User: The target is flavodoxin from Alteribacter, and the binder is a 77-residue minibinder.
Target sequence: MMRCGIIFVSMSGNTEDIADMIAAEVKNRDSSAVVEKHEMDEIEAGELSGFDVIFLGSYTWGDGDLPYEAEDFYEELEDVDLSGKAIGVFGSGDRDYPHFCSAVDMFAERAEKQGARTMLSNVKVELAPDTEEDEEQIRKLVKDCMKSLVTP
Starting binder, the first baseline: SEFLKERKKGLEPYKGKYGEFIERFQEIEKYHDDYKSGKLPKEEFKELFKDFKKYVKKKLDEDKPGIQLILPFFINT

A model of the two together, with the target as the first chain:
């Protein structure tokens, strides 16, 4: 039975909406999957070892910083071996900002450093995930992550 | 930052209806700066931010469309 962890932090609800769409798509592709949603400040990074596929979601604070709620989890990731894990990263942002969705890039880079199989299809959505293109990007991220589990 | 300062000039039309929310966000930004600079201990900021997130969640529950219009003036969301 595949275990999916969706670990996120959201202020406006936009990133949480992406998390919900990911959860629905995982269940759509594997109705027996166990999907857990966790707020990032309510879980320790070491608990990631209990999942087969992981989605990390964050908005970006100010012009390009991690939000406060993500700082401890991000720091803890340095001590977690993510070898053999498929990790997708997602977030919403505003293209008017000079550093669009920097938190997504930061988490993707750190997860890869810790051995995770990271995706070229990580999701950066402008504001709410409300277009057909946004939905397609989310479905592609889920597809790519779940496909990586099938090939040992 | 100078980017955020310039962007926040767009808040003027919202200060009537959303003035309290805007002031609370500016307050937490000040506390966050103090935390990052070392003027405010992490544990004190943690409690302030926890209260602030609860406040934001309450306001989103009451008026999600309105609060979502305000938030991009403060955060990349």
């Amino acid at each position: 039975m595949m275990r999916c962890g969706i670990i996120f932090v959201s202020m406006s609800g936009n990133t949480e909406d992406i998390a919900d769409m990911i959860a629905a798509e995982v269940k759509n592709r594997d109705s027996s999957a166990v999907v857990e949603k966790h707020e990032m400040d309510e879980i320790e990074a070491g608990e990631l070892s209990g999942f087969d596929v992981i989605f990390l979601g964050s908005y970006t604070w100010g012009d390009g910083d991690l939000p406060y709620e993500a700082e401890d989890f991000y720091e803890e990731l340095e001590d977690v071996d993510l070898s053999g894990k498929a990790i997708g990263v997602f977030g919403s942002g505003d293209r008017d900002y000079p550093h669009f969705c920097s938190a997504v890039d930061m988490f993707a880079e750190r997860a890869e450093k810790q051995g995770a199989r990271t995706m070229l299809s990580n999701v950066k959505v402008e504001l709410a995930p409300d277009t057909e293109e946004d939905e397609e990007q989310i479905r592609k991220l889920v597809k790519d992550c779940m496909k990586s589990l099938v090939t040992p | 930052s100078e980017f955020l300062k310039e962007r926040k000039k767009g808040l003027e039309p919202y200060k009537g209806k959303y003035g309290e929310f805007i002031e609370r966000f500016q307050e937490i930004e000040k506390y966050h700066d103090d935390y990052k600079s070392g003027k405010l201990p992490k544990e004190e900021f943690k409690e302030l931010f926890k209260d602030f997130k609860k406040y934001v969640k309450k306001k989103l529950d009451e008026d999600k469309p309105g609060i979502q219009l305000i938030l991009p003036f403060f955060i990349n969301t």
The structures and binding changes discussed here are computed, not measured: a model predicts each interface and scores it. Start with Q68K, in the binder's third helix. Does this replacement raise, lower or preserve binding to the target?

Expert: It is predicted to preserve it. Q68 hydrogen-bonds to the backbone of the target's S12. K68 rests against S12 instead and hydrogen-bonds to target N14. One polar contact replaces another, which probably explains the even result. The baseline stays as it was.

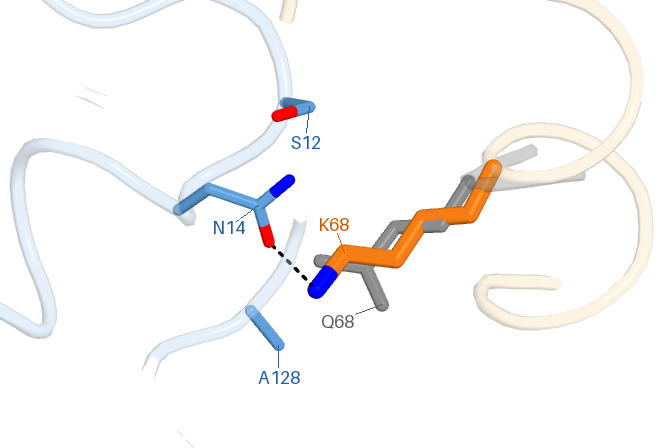
Q68K in close-up with target residues S12, N14 and A128; the old side chain is gray, the new one orange and the target blue. Only one of the repeated predictions is pictured each time, with dashes for its possible hydrogen bonds; the text goes by what most predictions agree on, which may be fewer bonds.

User: Suppose someone swaps in L4N, near the start of helix 1. Is that an upgrade for binding?

Expert: No, the model calls it a wash. L4 lies against the target's G62 and Y97, while the smaller, polar N4 only grazes G62, D63 and Y97. Losing that greasy contact costs little in the prediction, so this spot probably contributes modestly. The baseline is unchanged.

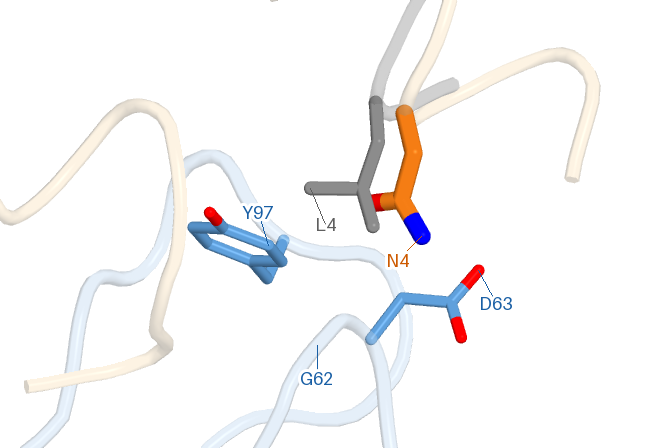
L4N in close-up, with target residues G62, D63 and Y97.

User: Next is a double mutant, R7Q + F49R, with one replacement in helix 1 and one in helix 2. Does it compromise recognition of the target?

Expert: Yes, recognition is predicted to be compromised. R7 forms salt bridges with the target's D94 and D96 and lies along Y97; Q7 keeps only a hydrogen bond to Y97. F49 sits against target W61, Y68 and E69. R49 still covers all three, and adds a salt bridge to E69 and a hydrogen bond to Y59. The loss of positive charge facing two acids is a likely cost, but the pair can't be separated. Neither replacement is kept.

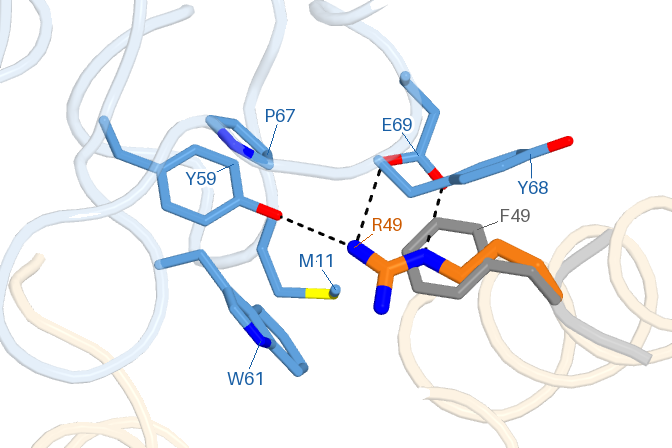
F49R in close-up, with target residues M11, Y59, W61, P67, Y68 and E69.

User: I need a binder at least as good as the baseline. Does F49N + F73M clear that bar?

Expert: No, it is expected to fall short. F49's broad contact with the target's W61, Y68 and E69 shrinks to a single hydrogen bond from N49 to E69. In helix 3, residue 73 touches target Y97 only lightly, as phenylalanine or as methionine. The lost aromatic surface at 49 is the more visible change, though the two replacements were not tested apart. The baseline holds.

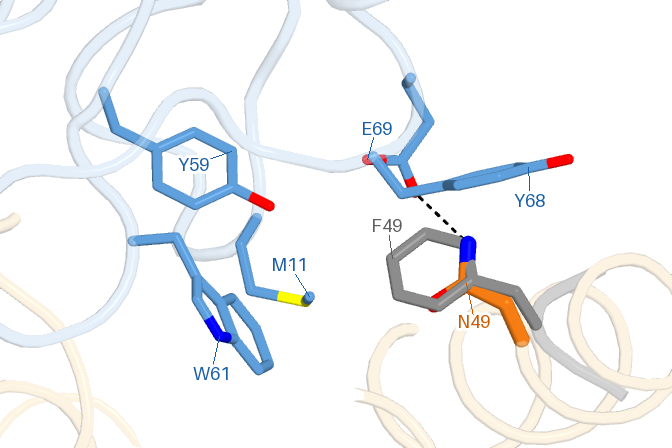
F49N in close-up, with target residues M11, Y59, W61, Y68 and E69.

User: Claim: the I75Q mutant, changed in the C-terminal loop, is a better binder than the baseline. Agree or disagree?

Expert: Disagree; the prediction puts them about equal. I75 nestles against the target's M11, Y59 and W61, and its backbone hydrogen-bonds to Y97. Q75 keeps that backbone bond and the contacts with M11 and Y59, but gives up W61. Glutamine's length probably lets it retain enough of the surface. The baseline remains.

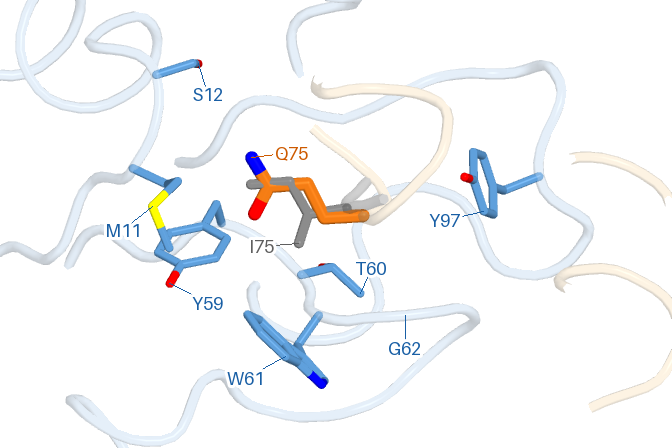
I75Q in close-up, with target residues M11, S12, Y59, T60, W61, G62 and Y97.

User: Now H32R + Q68K, which pairs a helix 1 replacement with the lysine from earlier. Does it raise, lower or preserve binding?

Expert: It is predicted to raise it. H32 lies against target W61; R32 keeps that contact and adds a salt bridge to the target's D65. K68 again trades the S12 backbone bond for one to N14. Because Q68K alone came out even, H32R probably supplies most of the gain, by putting a positive charge near an acid. Both replacements join the baseline.

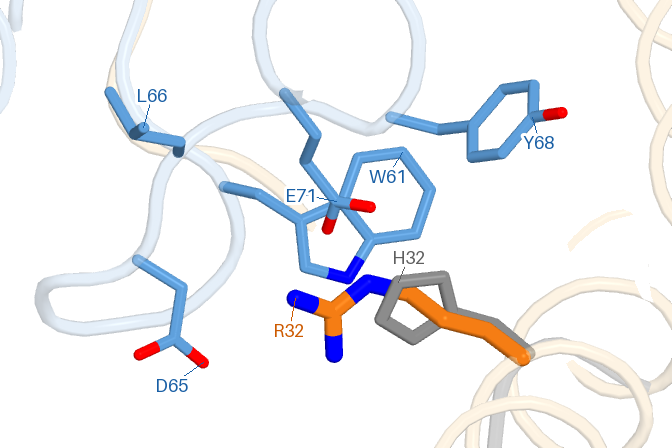
H32R in close-up, with target residues W61, D65, L66, Y68 and E71.

User: On that new baseline, suppose someone swaps in N76Q + T77V at the C-terminal end. Is it an upgrade?

Expert: Yes, a predicted upgrade. N76 pairs backbone to backbone with the target's T60, and its side chain hydrogen-bonds to the backbones of D94 and H99. Q76 keeps all of this and also reaches the backbone of C101. T77 hydrogen-bonds to target S12, whereas V77 makes a nonpolar contact there. Glutamine's extra length is a plausible source of the gain, but valine's share is unknown. Both carry forward.

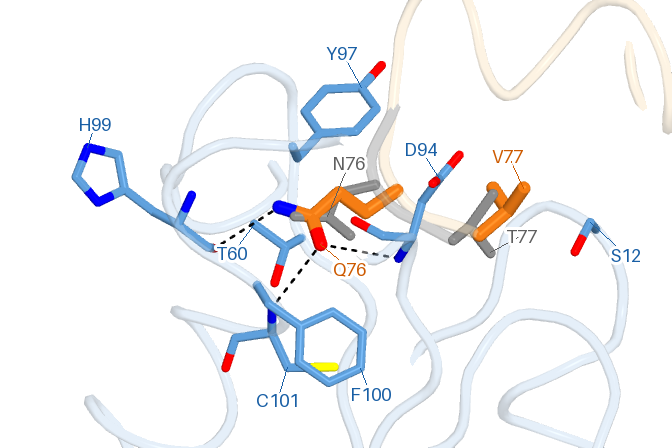
N76Q and T77V in close-up, with target residues S12, T60, D94, Y97, H99, F100 and C101.

User: Does I75V compromise recognition of the target?

Expert: No, recognition is predicted to be unaffected. The smaller V75 still rests on the target's Y59 and W61 but loses M11 and the backbone bond to Y97. Meanwhile, the binder's L71 and V77 move onto M11, which may compensate. The baseline stays put.

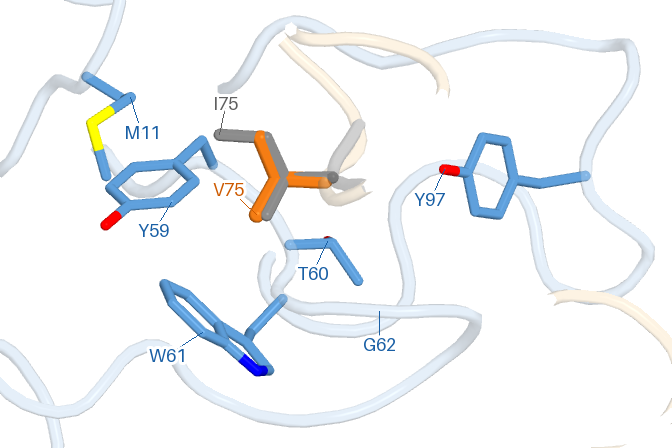
I75V in close-up, with target residues M11, Y59, T60, W61, G62 and Y97.

User: Does F3L + V56L, in helices 1 and 2, at least match the baseline?

Expert: Yes, it is predicted to match it, without surpassing it. F3 lies across the target's D63, D96, Y97 and P98, while L3 has no steady contact. L56 still covers M11, as V56 does. The contacts don't explain why losing F3's surface costs so little. The baseline is kept.

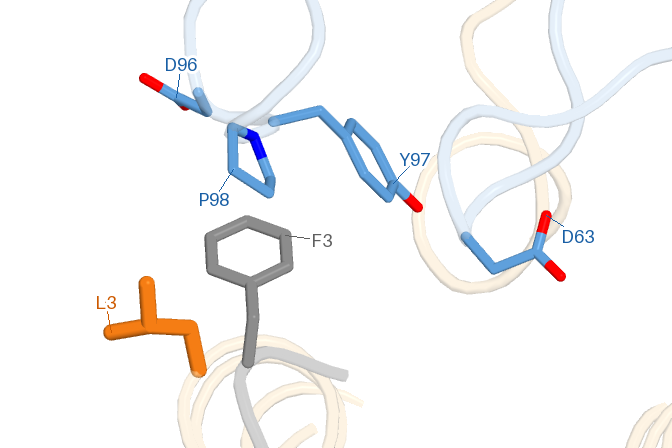
F3L in close-up, with target residues D63, D96, Y97 and P98.

User: Claim: R32A + F74M makes a better binder than the baseline. Agree or disagree?

Expert: Disagree; it is predicted to bind worse. R32's salt bridge to target D65 and its contact with W61 both go, leaving A32 against Y68. In helix 3, F74 pairs backbone to backbone with the target's G62; M74 only skims G62 and Y97. Losing the charge at 32 is a likely part of the cost, but F74M may share it. Neither is adopted.

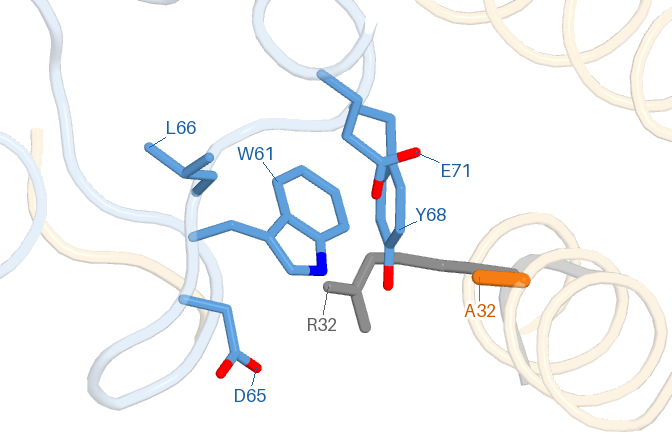
R32A in close-up, with target residues W61, D65, L66, Y68 and E71.

User: Does F73T + I75N raise, lower or preserve binding?

Expert: It is predicted to lower it. T73 touches the target's Y97 as lightly as F73 does. N75 keeps W61 and the backbone bond to Y97, and its side chain hydrogen-bonds to the backbone of G62, but it leaves M11 and Y59. Asparagine is short and polar, so it probably fills this greasy spot poorly, though F73T can't be ruled out as a cause. The baseline is unchanged.

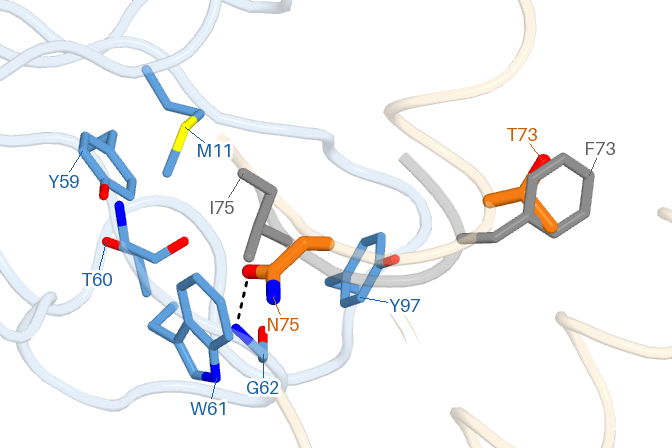
F73T and I75N in close-up, with target residues M11, Y59, T60, W61, G62 and Y97.

User: Suppose someone swaps in K64L, at the start of helix 3. Is that an upgrade?

Expert: No, more of a wash by the model's estimate. Neither K64 nor L64 holds a steady contact with the target, so there is little at this position to gain or lose. The baseline stands.

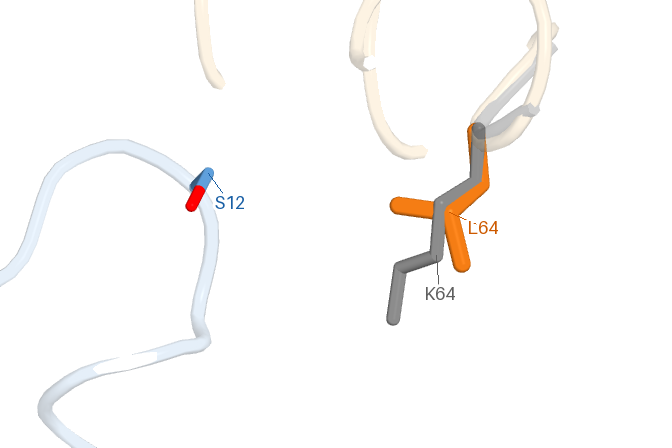
K64L in close-up, with target residue S12.

User: Back to position 4: does L4E compromise recognition?

Expert: No, the prediction shows no real change. L4 leans on target Y97; E4 shifts to G62 and D63, and its side chain hydrogen-bonds to D63's backbone. That new bond may be offset by placing one acid beside another. L4 stays.

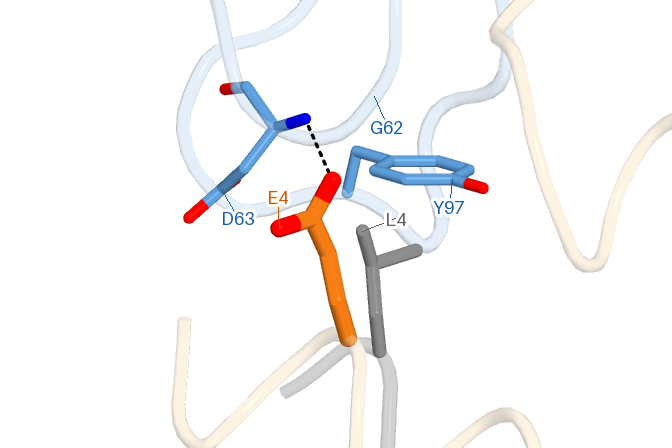
L4E in close-up, with target residues G62, D63 and Y97.

User: Does S1T, at the binder's very first residue, clear the bar of matching the baseline?

Expert: No, it is predicted to fall short. S1 hydrogen-bonds to the target's D63. T1 still lies against D63 but no longer makes that bond, and the binder's F3 also lets go of D63. The lost polar contact is the likeliest reason. S1 is retained.

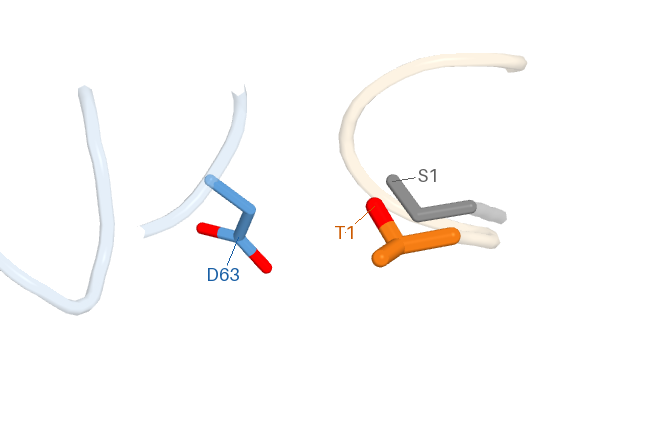
S1T in close-up, with target residue D63.

User: Claim: V56W + L60E, both in helix 2, gives a better binder than the baseline. Agree or disagree?

Expert: Disagree; weaker binding is predicted. W56 stays on the target's M11, as V56 does. L60 sits against S12, but E60 merely grazes M11. Trading a greasy side chain for a charged one with no partner is a plausible cost, though the bulky tryptophan may contribute. The baseline is unaltered.

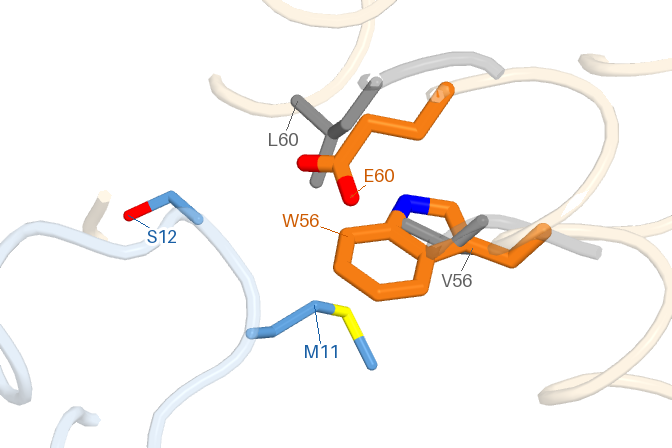
V56W and L60E in close-up, with target residues M11 and S12.

User: Does S1R + E29V raise, lower or preserve binding?

Expert: The prediction is that it lowers it. R1 only brushes the target's D63 and loses S1's hydrogen bond, forming no salt bridge despite its opposite charge. Residue 29, in helix 1, skims W61 before and after. The lost bond at position 1 probably matters, but the pair was not split. Neither is carried forward.

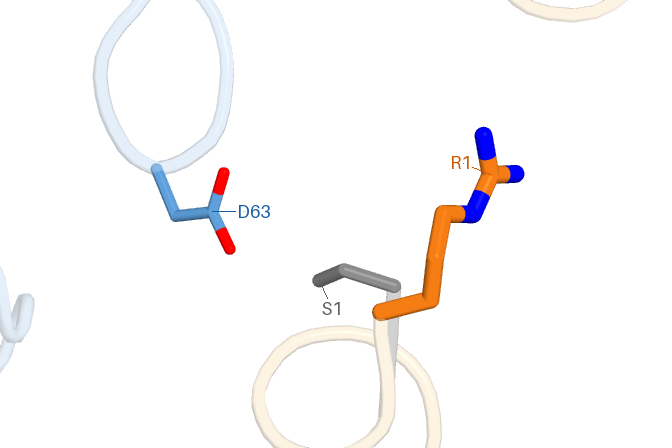
S1R in close-up, with target residue D63.

User: Suppose someone swaps in P72R, in helix 3. Is it an upgrade?

Expert: Yes, the model predicts an upgrade. P72 offers the target only a backbone hydrogen bond to Y97. R72 keeps it, adds salt bridges to D94 and D96, and lies against L127. A positive charge facing two acids is the likely reason, and this replacement was tested alone. It joins the baseline.

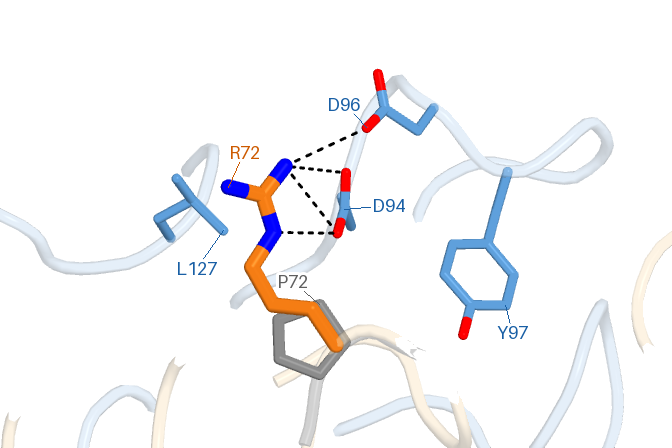
P72R in close-up, with target residues D94, D96, Y97 and L127.

User: Which design is best overall, and what does it carry?

Expert: The P72R mutant is the best, combining H32R, Q68K, N76Q, T77V and P72R. Its predicted binding is far better than the starting design's.
Final binder sequence: SEFLKERKKGLEPYKGKYGEFIERFQEIEKYRDDYKSGKLPKEEFKELFKDFKKYVKKKLDEDKPGIKLILRFFIQV

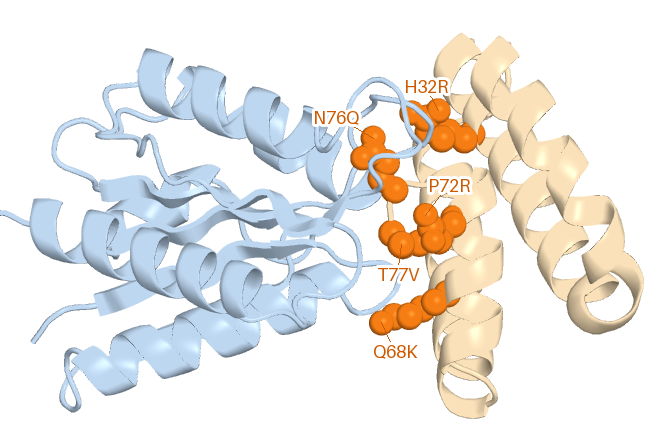
The whole final complex, with the target pale blue, the binder pale orange and the side chains that differ from the start shown as orange spheres.

User: So what does this target want from a binder?

Expert: The predictions favor positive charge opposite its acids. R72 is the clearest case, meeting D94 and D96 beside R7; R32 probably helps through D65. Charge alone is not enough, though: R1 found no salt bridge with D63, and the small, polar S1 looks best there.

They also favor greasy or aromatic side chains over M11, W61 and Y68. Keep F49, since both mutants that changed it fared worse, albeit alongside other replacements. At 75, isoleucine, valine and glutamine score alike, while asparagine appeared in a losing pair. L60 is a sensible keep for the same reason.

At the C-terminal end, Q76 and V77 are favored as a pair, with Q76 reaching the target's backbone. Positions 4, 64 and 68 tolerated the replacements tried, so they offer freedom more than gain. Avoid giving up a charge that already faces an acid, or putting short polar or unpartnered charged residues where the target is greasy.